The target is arginyl-tRNA synthetase from unclassified Flavobacteriaceae.

Target sequence: MIKNLSYNSKKNKAVLFELVGRPLSLIERFKLRGIGSNKLVITDASKEIVELLRLDNNINYCNIEIRKNGIIIRFRSLLETYGLIIPYYKLVIYKGESKIYSFYKDQHYVKFLVNNKNSTLFVNKVVRLKTEYQKKMGLN

Starting antibody Fv, with each chain numbered sequentially: VH: EVQLQESGPSLVKPSQTLSLTCSVTGDGIRDDRWSWIRKFPGNKLEYMGYINQDGFTFYHPSLKSRISITRDTSKNQYYLQLNSVTTEDTATYYCASGEGSVWGAGTTVTVSS VL: DIVLTQSPATLSVTPGDSVSLSCRASQSIVELLHWYQQKSHESPRLLIKYADIRASGIPSRFSGSGSGTDFTLSINSVETEDFGMYFCQQYALYLSTFGGGTKLEIK

All structures and effects on binding described here are computed, and none has been tested by experiment.

The first variant changes Q to N at position 27 of the light chain, in CDR-L1, where the glutamine has no lasting contact with the target. This binder is predicted to match the starting design, which remains the current lead. The shorter amide finds no steady partner either, which probably explains why the edit matters so little.

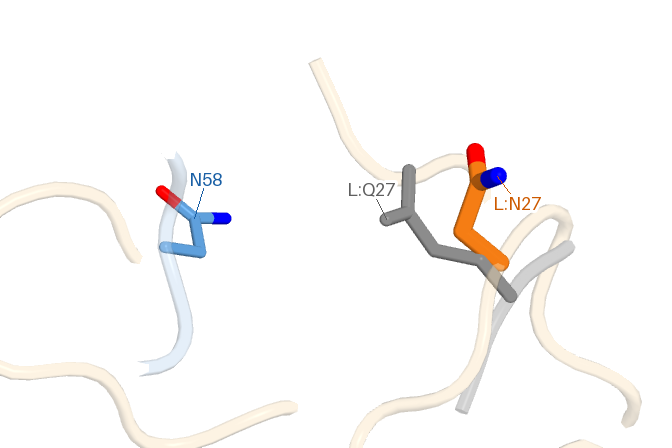
Q to N at light position 27 beside target N58, with the old side chain in gray, the new one in orange and the target in blue. Here and below, any dashes link polar atoms that lie close in one sampled model; the text follows the consensus of the predictions, so the two can differ.

Next comes D to F at position 31 of the heavy chain, in CDR-H1, where the aspartate only grazes target Y104 and K111. The edit leaves the antibody an equally good binder in the prediction, and it is not kept. The ring makes no stable contact. Elsewhere, heavy F58 meets target R54, while heavy D32 comes close to the like charge of target D44, changes that may offset each other.

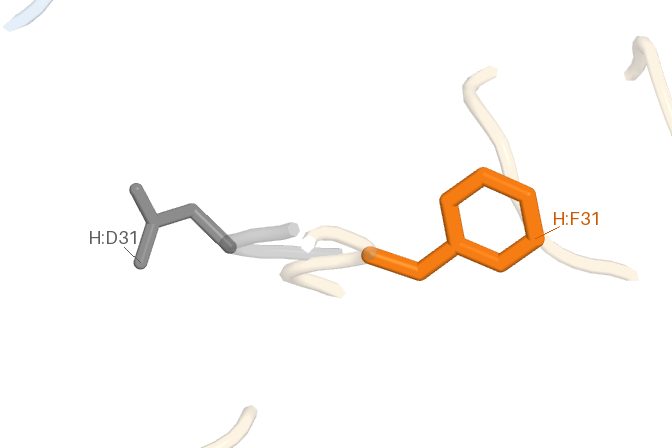
D to F at heavy position 31, with the old binder overlaid on the new pose and no target residue near enough to draw.

Light E31, in CDR-L1, forms a salt bridge with target K99 and rests against target N115. Changing E to A at position 31 leaves the predicted strength of the interaction about the same, so the glutamate stays. Alanine only brushes target L113 and N115, while heavy D54 gains a hydrogen bond to target Y109 and heavy F58 reaches target R54. The salt bridge appears either dispensable or easily compensated.

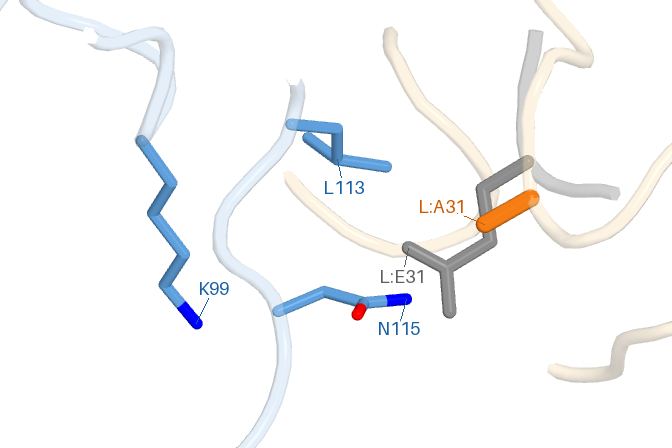
E to A at light position 31, with target K99, L113 and N115.

Changing R to E at position 30 of the heavy chain reverses a charge in CDR-H1, at a residue with no steady partner on the target. The variant is predicted to underperform the current lead and is dropped. Glutamate has no steady partner either, so the contacts do not explain the loss. Longer-range electrostatics or a change in loop shape could be involved.

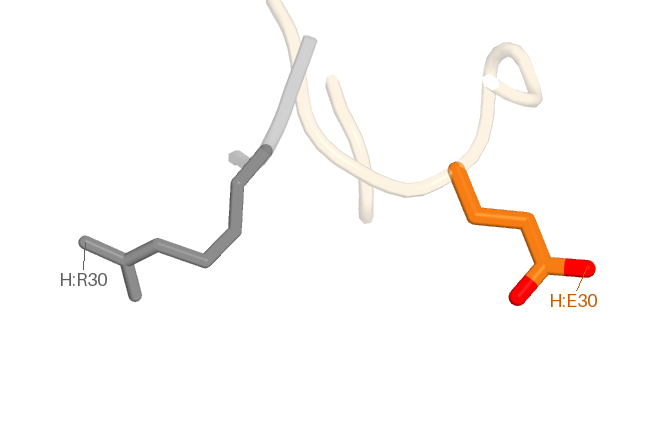
R to E at heavy position 30, with the old binder overlaid on the new pose and no target residue within drawing range.

Light D52, in CDR-L2, also forms a salt bridge with target K99. Changing D to Q at position 52 leaves a binder that is computed to be about as good, and the current lead stands. The neutral glutamine gives up the bridge and picks up no lasting contact. Salt bridges can contribute little overall, because both charges must shed water to pair, and that may be the case here.

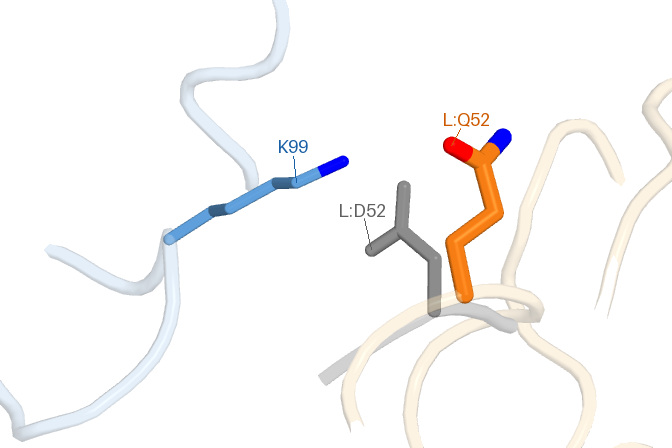
D to Q at light position 52, with target K99.

Heavy F56, in CDR-H2, lies along a target helix, touching K47, V50, E51 and R54. Changing F to V at position 56 is predicted to strengthen the interaction, and this variant becomes the current lead. Valine touches only target K47, but heavy Q53 and D54 now hydrogen bond to target Y109, and the backbone of heavy T57 bonds to target R54. Light L93 loses contact with target L53. The smaller side chain plausibly lets the rest of the loop settle against the target.

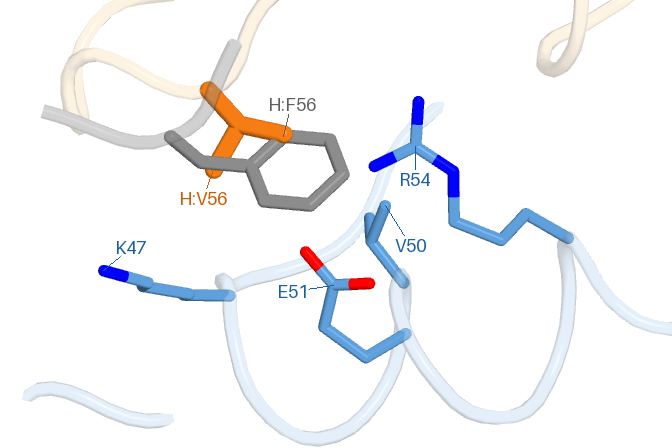
F to V at heavy position 56, with target K47, V50, E51 and R54.

With heavy V56 in place, the next edit is E to F at position 31 of the light chain, where glutamate still pairs with target K99 and touches N115. This binder is predicted to fall far short of the current lead. The ring keeps the contact with target N115, but light D52 and the backbone of light Y50 also lose their bonds to target K99, and contacts around target I59 rearrange. Since alanine is tolerated here, the likely problem is bulk that disturbs the neighbors.

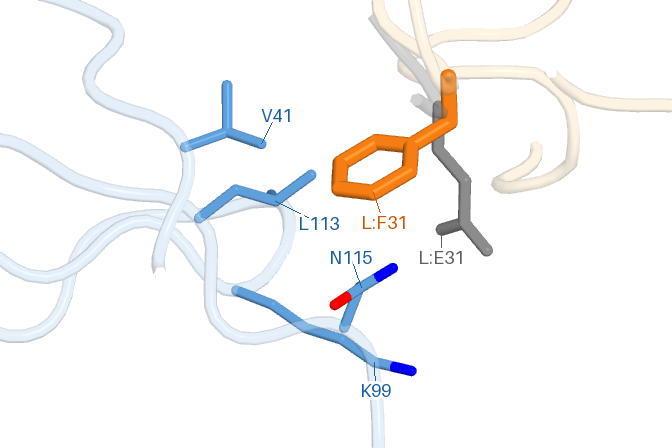
E to F at light position 31, with target V41, K99, L113 and N115.

Light L93, in CDR-L3, sits against T43 and D44 on a target strand. Changing L to Q at position 93 leaves the antibody a weaker predicted binder, so leucine stays. Glutamine abandons the strand and hydrogen bonds to the backbone of target N57. Light A92 gains contact with target I59, but light I2, V30 and Y50 lose target I59, Y61 and L113, respectively. The new polar bond apparently cannot make up for the lost nonpolar packing.

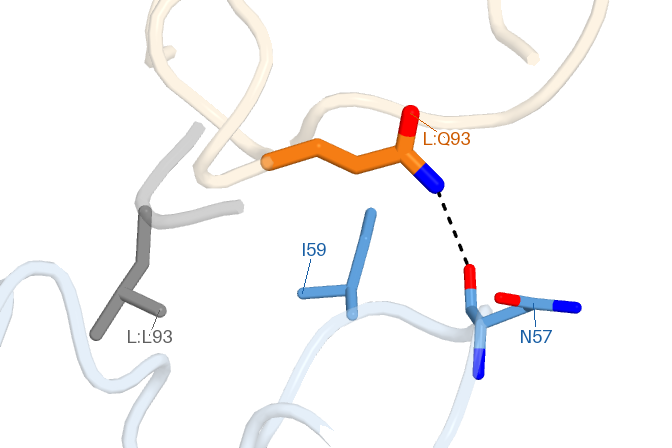
L to Q at light position 93, with target N57 and I59 and the old binder overlaid on the new pose.

Changing E to G at position 31 of the light chain removes the side chain that reaches target K99 and N115. In the model this strengthens the interaction, and the edit joins heavy V56 in the current lead. Glycine only skims target L113 and N115, but light L32 now touches target L113, light Y94 touches target N58, and heavy V56 touches target V50. With alanine neutral in the earlier background and phenylalanine strongly unfavorable, extra room or backbone freedom seems to help the surrounding residues fit.

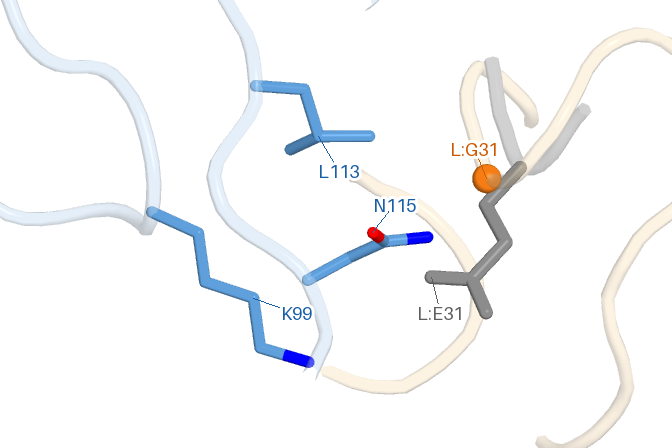
E to G at light position 31, with target K99, L113 and N115.

The next variant changes L to V at position 93 of the light chain, where leucine still rests on target T43 and D44. It is predicted to underperform the current lead by a wide margin. Valine touches target I42 and T43 but not D44, and light K49 gains a salt bridge with target E97. Together with the glutamine result, this suggests that the site needs leucine's reach and shape as well as its nonpolar character. Valine is shorter and branches closer to the backbone.

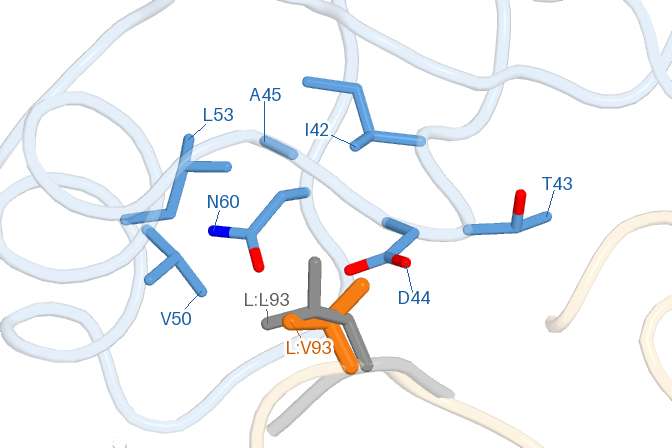
L to V at light position 93, with target residues including I42, T43, D44 and L53.

Light Y94, also in CDR-L3, lies against N57 and N58 in a target loop. Changing Y to L at position 94 yields a binder expected to be about equally good, and tyrosine is retained. Leucine contacts target R54 and N60 instead. Light K49 gains a hydrogen bond to target S98, while heavy V56 loses target V50. One set of contacts seems to substitute for the other, so an aromatic ring is not essential here.

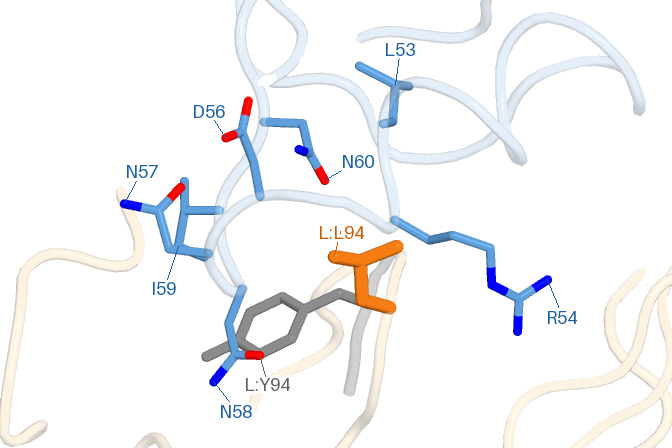
Y to L at light position 94, with target residues including R54, N57, N58 and N60.

Changing Y to F at position 94 of the light chain takes just the hydroxyl off the ring that touches target N57 and N58. This weakens the modeled interaction, and the edit is set aside. Phenylalanine moves onto target T43 and L53, light L93 loses target T43 and D44, and heavy V56 loses target V50. The more hydrophobic ring may be crowding light L93 out of its site, which leucine at position 94 does not do.

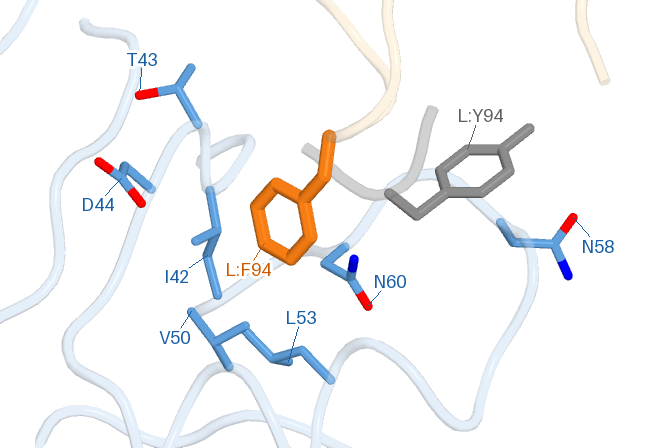
Y to F at light position 94, with target residues including T43, D44, L53 and N58.

Heavy N52, in CDR-H2, makes only glancing contact with target D44 and A45. The binder with N to R at position 52 is predicted to outbind the current lead and takes its place. Arginine forms a salt bridge with target D44, hydrogen bonds to the backbone of A45 and leans on V50. Light K49 bonds to target S98 and light L93 regains target L53, although the heavy chain's bonds to target Y109 and the contact of heavy V56 with target V50 disappear. A long side chain with a positive tip probably suits this acidic spot well enough to outweigh those losses.

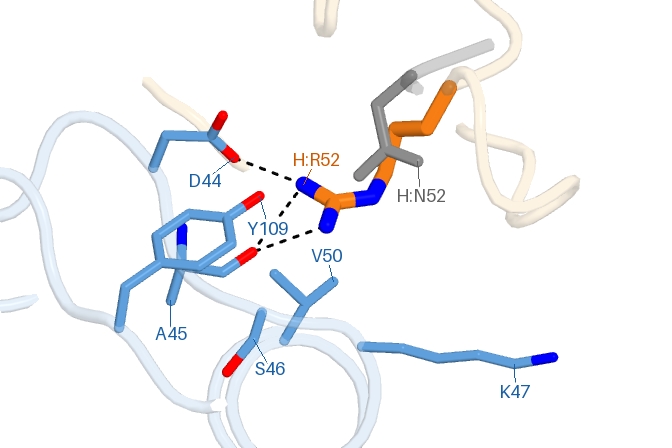
N to R at heavy position 52, with target residues including D44, A45, V50 and Y109.

The following edit, R to W at position 52 of the heavy chain, replaces the arginine that now engages target D44, A45 and V50. It leaves a far weaker predicted binder, so arginine stays. Tryptophan lies against target D44 but provides neither the salt bridge nor the backbone bond, and it misses V50. Size alone evidently does not reproduce the benefit of arginine's charge and flexible reach.

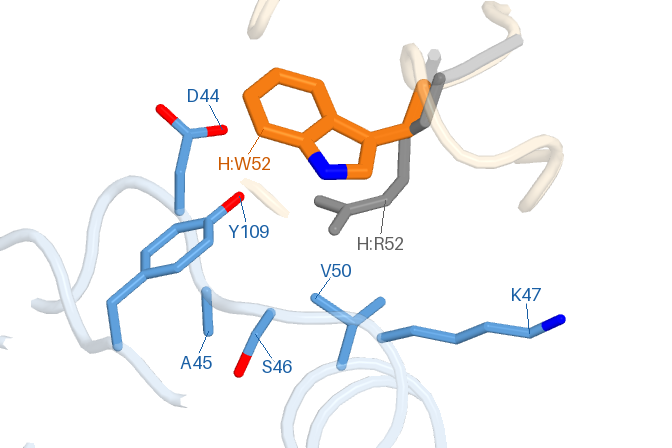
R to W at heavy position 52, with target residues including D44, A45 and V50.

Heavy D54, in the same loop, rests against target K47. Changing D to S at position 54 is computed to weaken the interaction and is not carried forward. Serine still touches the lysine, while heavy V56 shifts from target K47 to R54. Even without a salt bridge, aspartate's negative charge may help hold the loop near the positive lysine.

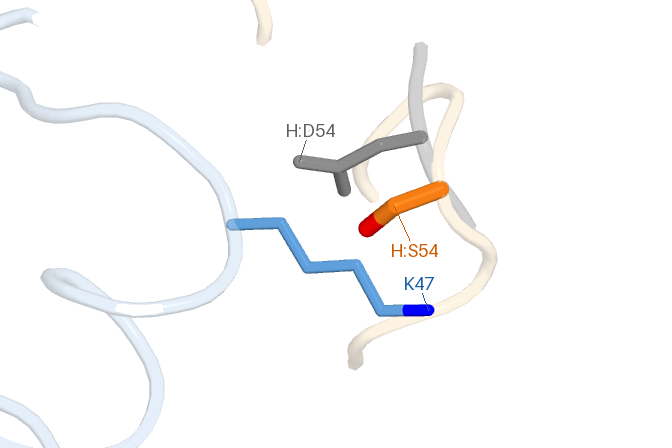
D to S at heavy position 54, with target K47.

Light Y50, in CDR-L2, spans target S98, I100 and L113. The binder with Y to V at position 50 is predicted to trail the current lead, so tyrosine is kept. Valine touches target S98, K99 and L113 but no longer reaches I100. Light L32 gains target T43, while light I2 and V30 lose target I59 and Y61, respectively. The broad ring probably covers this partly hydrophobic patch better and helps position the light chain.

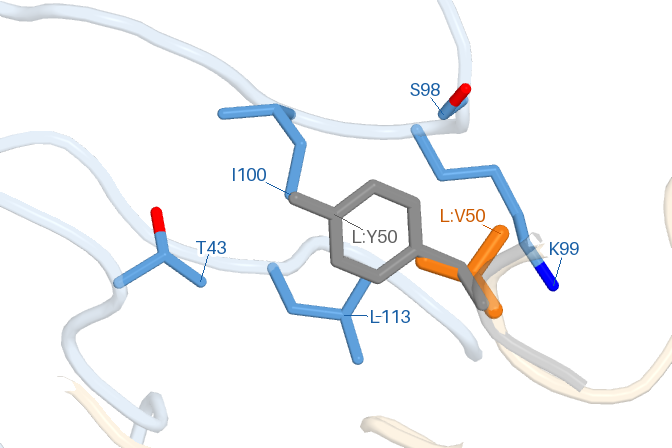
Y to V at light position 50, with target T43, S98, K99, I100 and L113.

The best design overall combines F to V at heavy position 56, E to G at light position 31 and N to R at heavy position 52. It is predicted to bind far better than the starting design, and its interface is modeled with confidence.

Final sequence: VH: EVQLQESGPSLVKPSQTLSLTCSVTGDGIRDDRWSWIRKFPGNKLEYMGYIRQDGVTFYHPSLKSRISITRDTSKNQYYLQLNSVTTEDTATYYCASGEGSVWGAGTTVTVSS VL: DIVLTQSPATLSVTPGDSVSLSCRASQSIVGLLHWYQQKSHESPRLLIKYADIRASGIPSRFSGSGSGTDFTLSINSVETEDFGMYFCQQYALYLSTFGGGTKLEIK

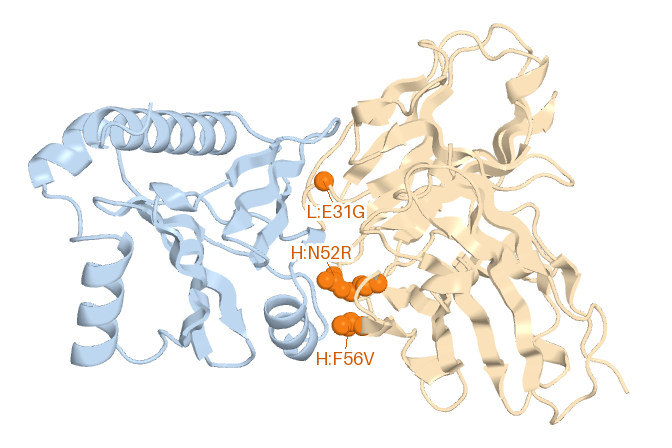
The final complex, with the target in pale blue, the binder in pale orange and side chains that differ from the start as orange spheres.

The predictions favor a binder that grips the target's T43 to A45 strand and the adjoining helix with both chains. Heavy position 52 does best with arginine, which reaches target D44, A45 and V50, while heavy R33 bonds to the backbone of target T43. Light position 93 prefers leucine, fitted against target T43, D44 and L53. Beside target K47, the models favor an acidic residue at heavy position 54 and a compact valine at 56, with heavy T57 and F58 engaging target R54.

Around target S98, I100 and L113, they favor a broad tyrosine at light position 50 and glycine at light position 31. Light position 94 accepts tyrosine or leucine, and either salt bridge to target K99 can be given up on its own without a predicted cost.

The edits to avoid are a bulky ring at light position 31 or heavy position 52, a shorter or polar side chain at light position 93, valine at light position 50 and phenylalanine at light position 94. Serine at heavy position 54 also lowers predicted binding, as does reversing the charge of heavy R30, even though that residue has no steady contact with the target.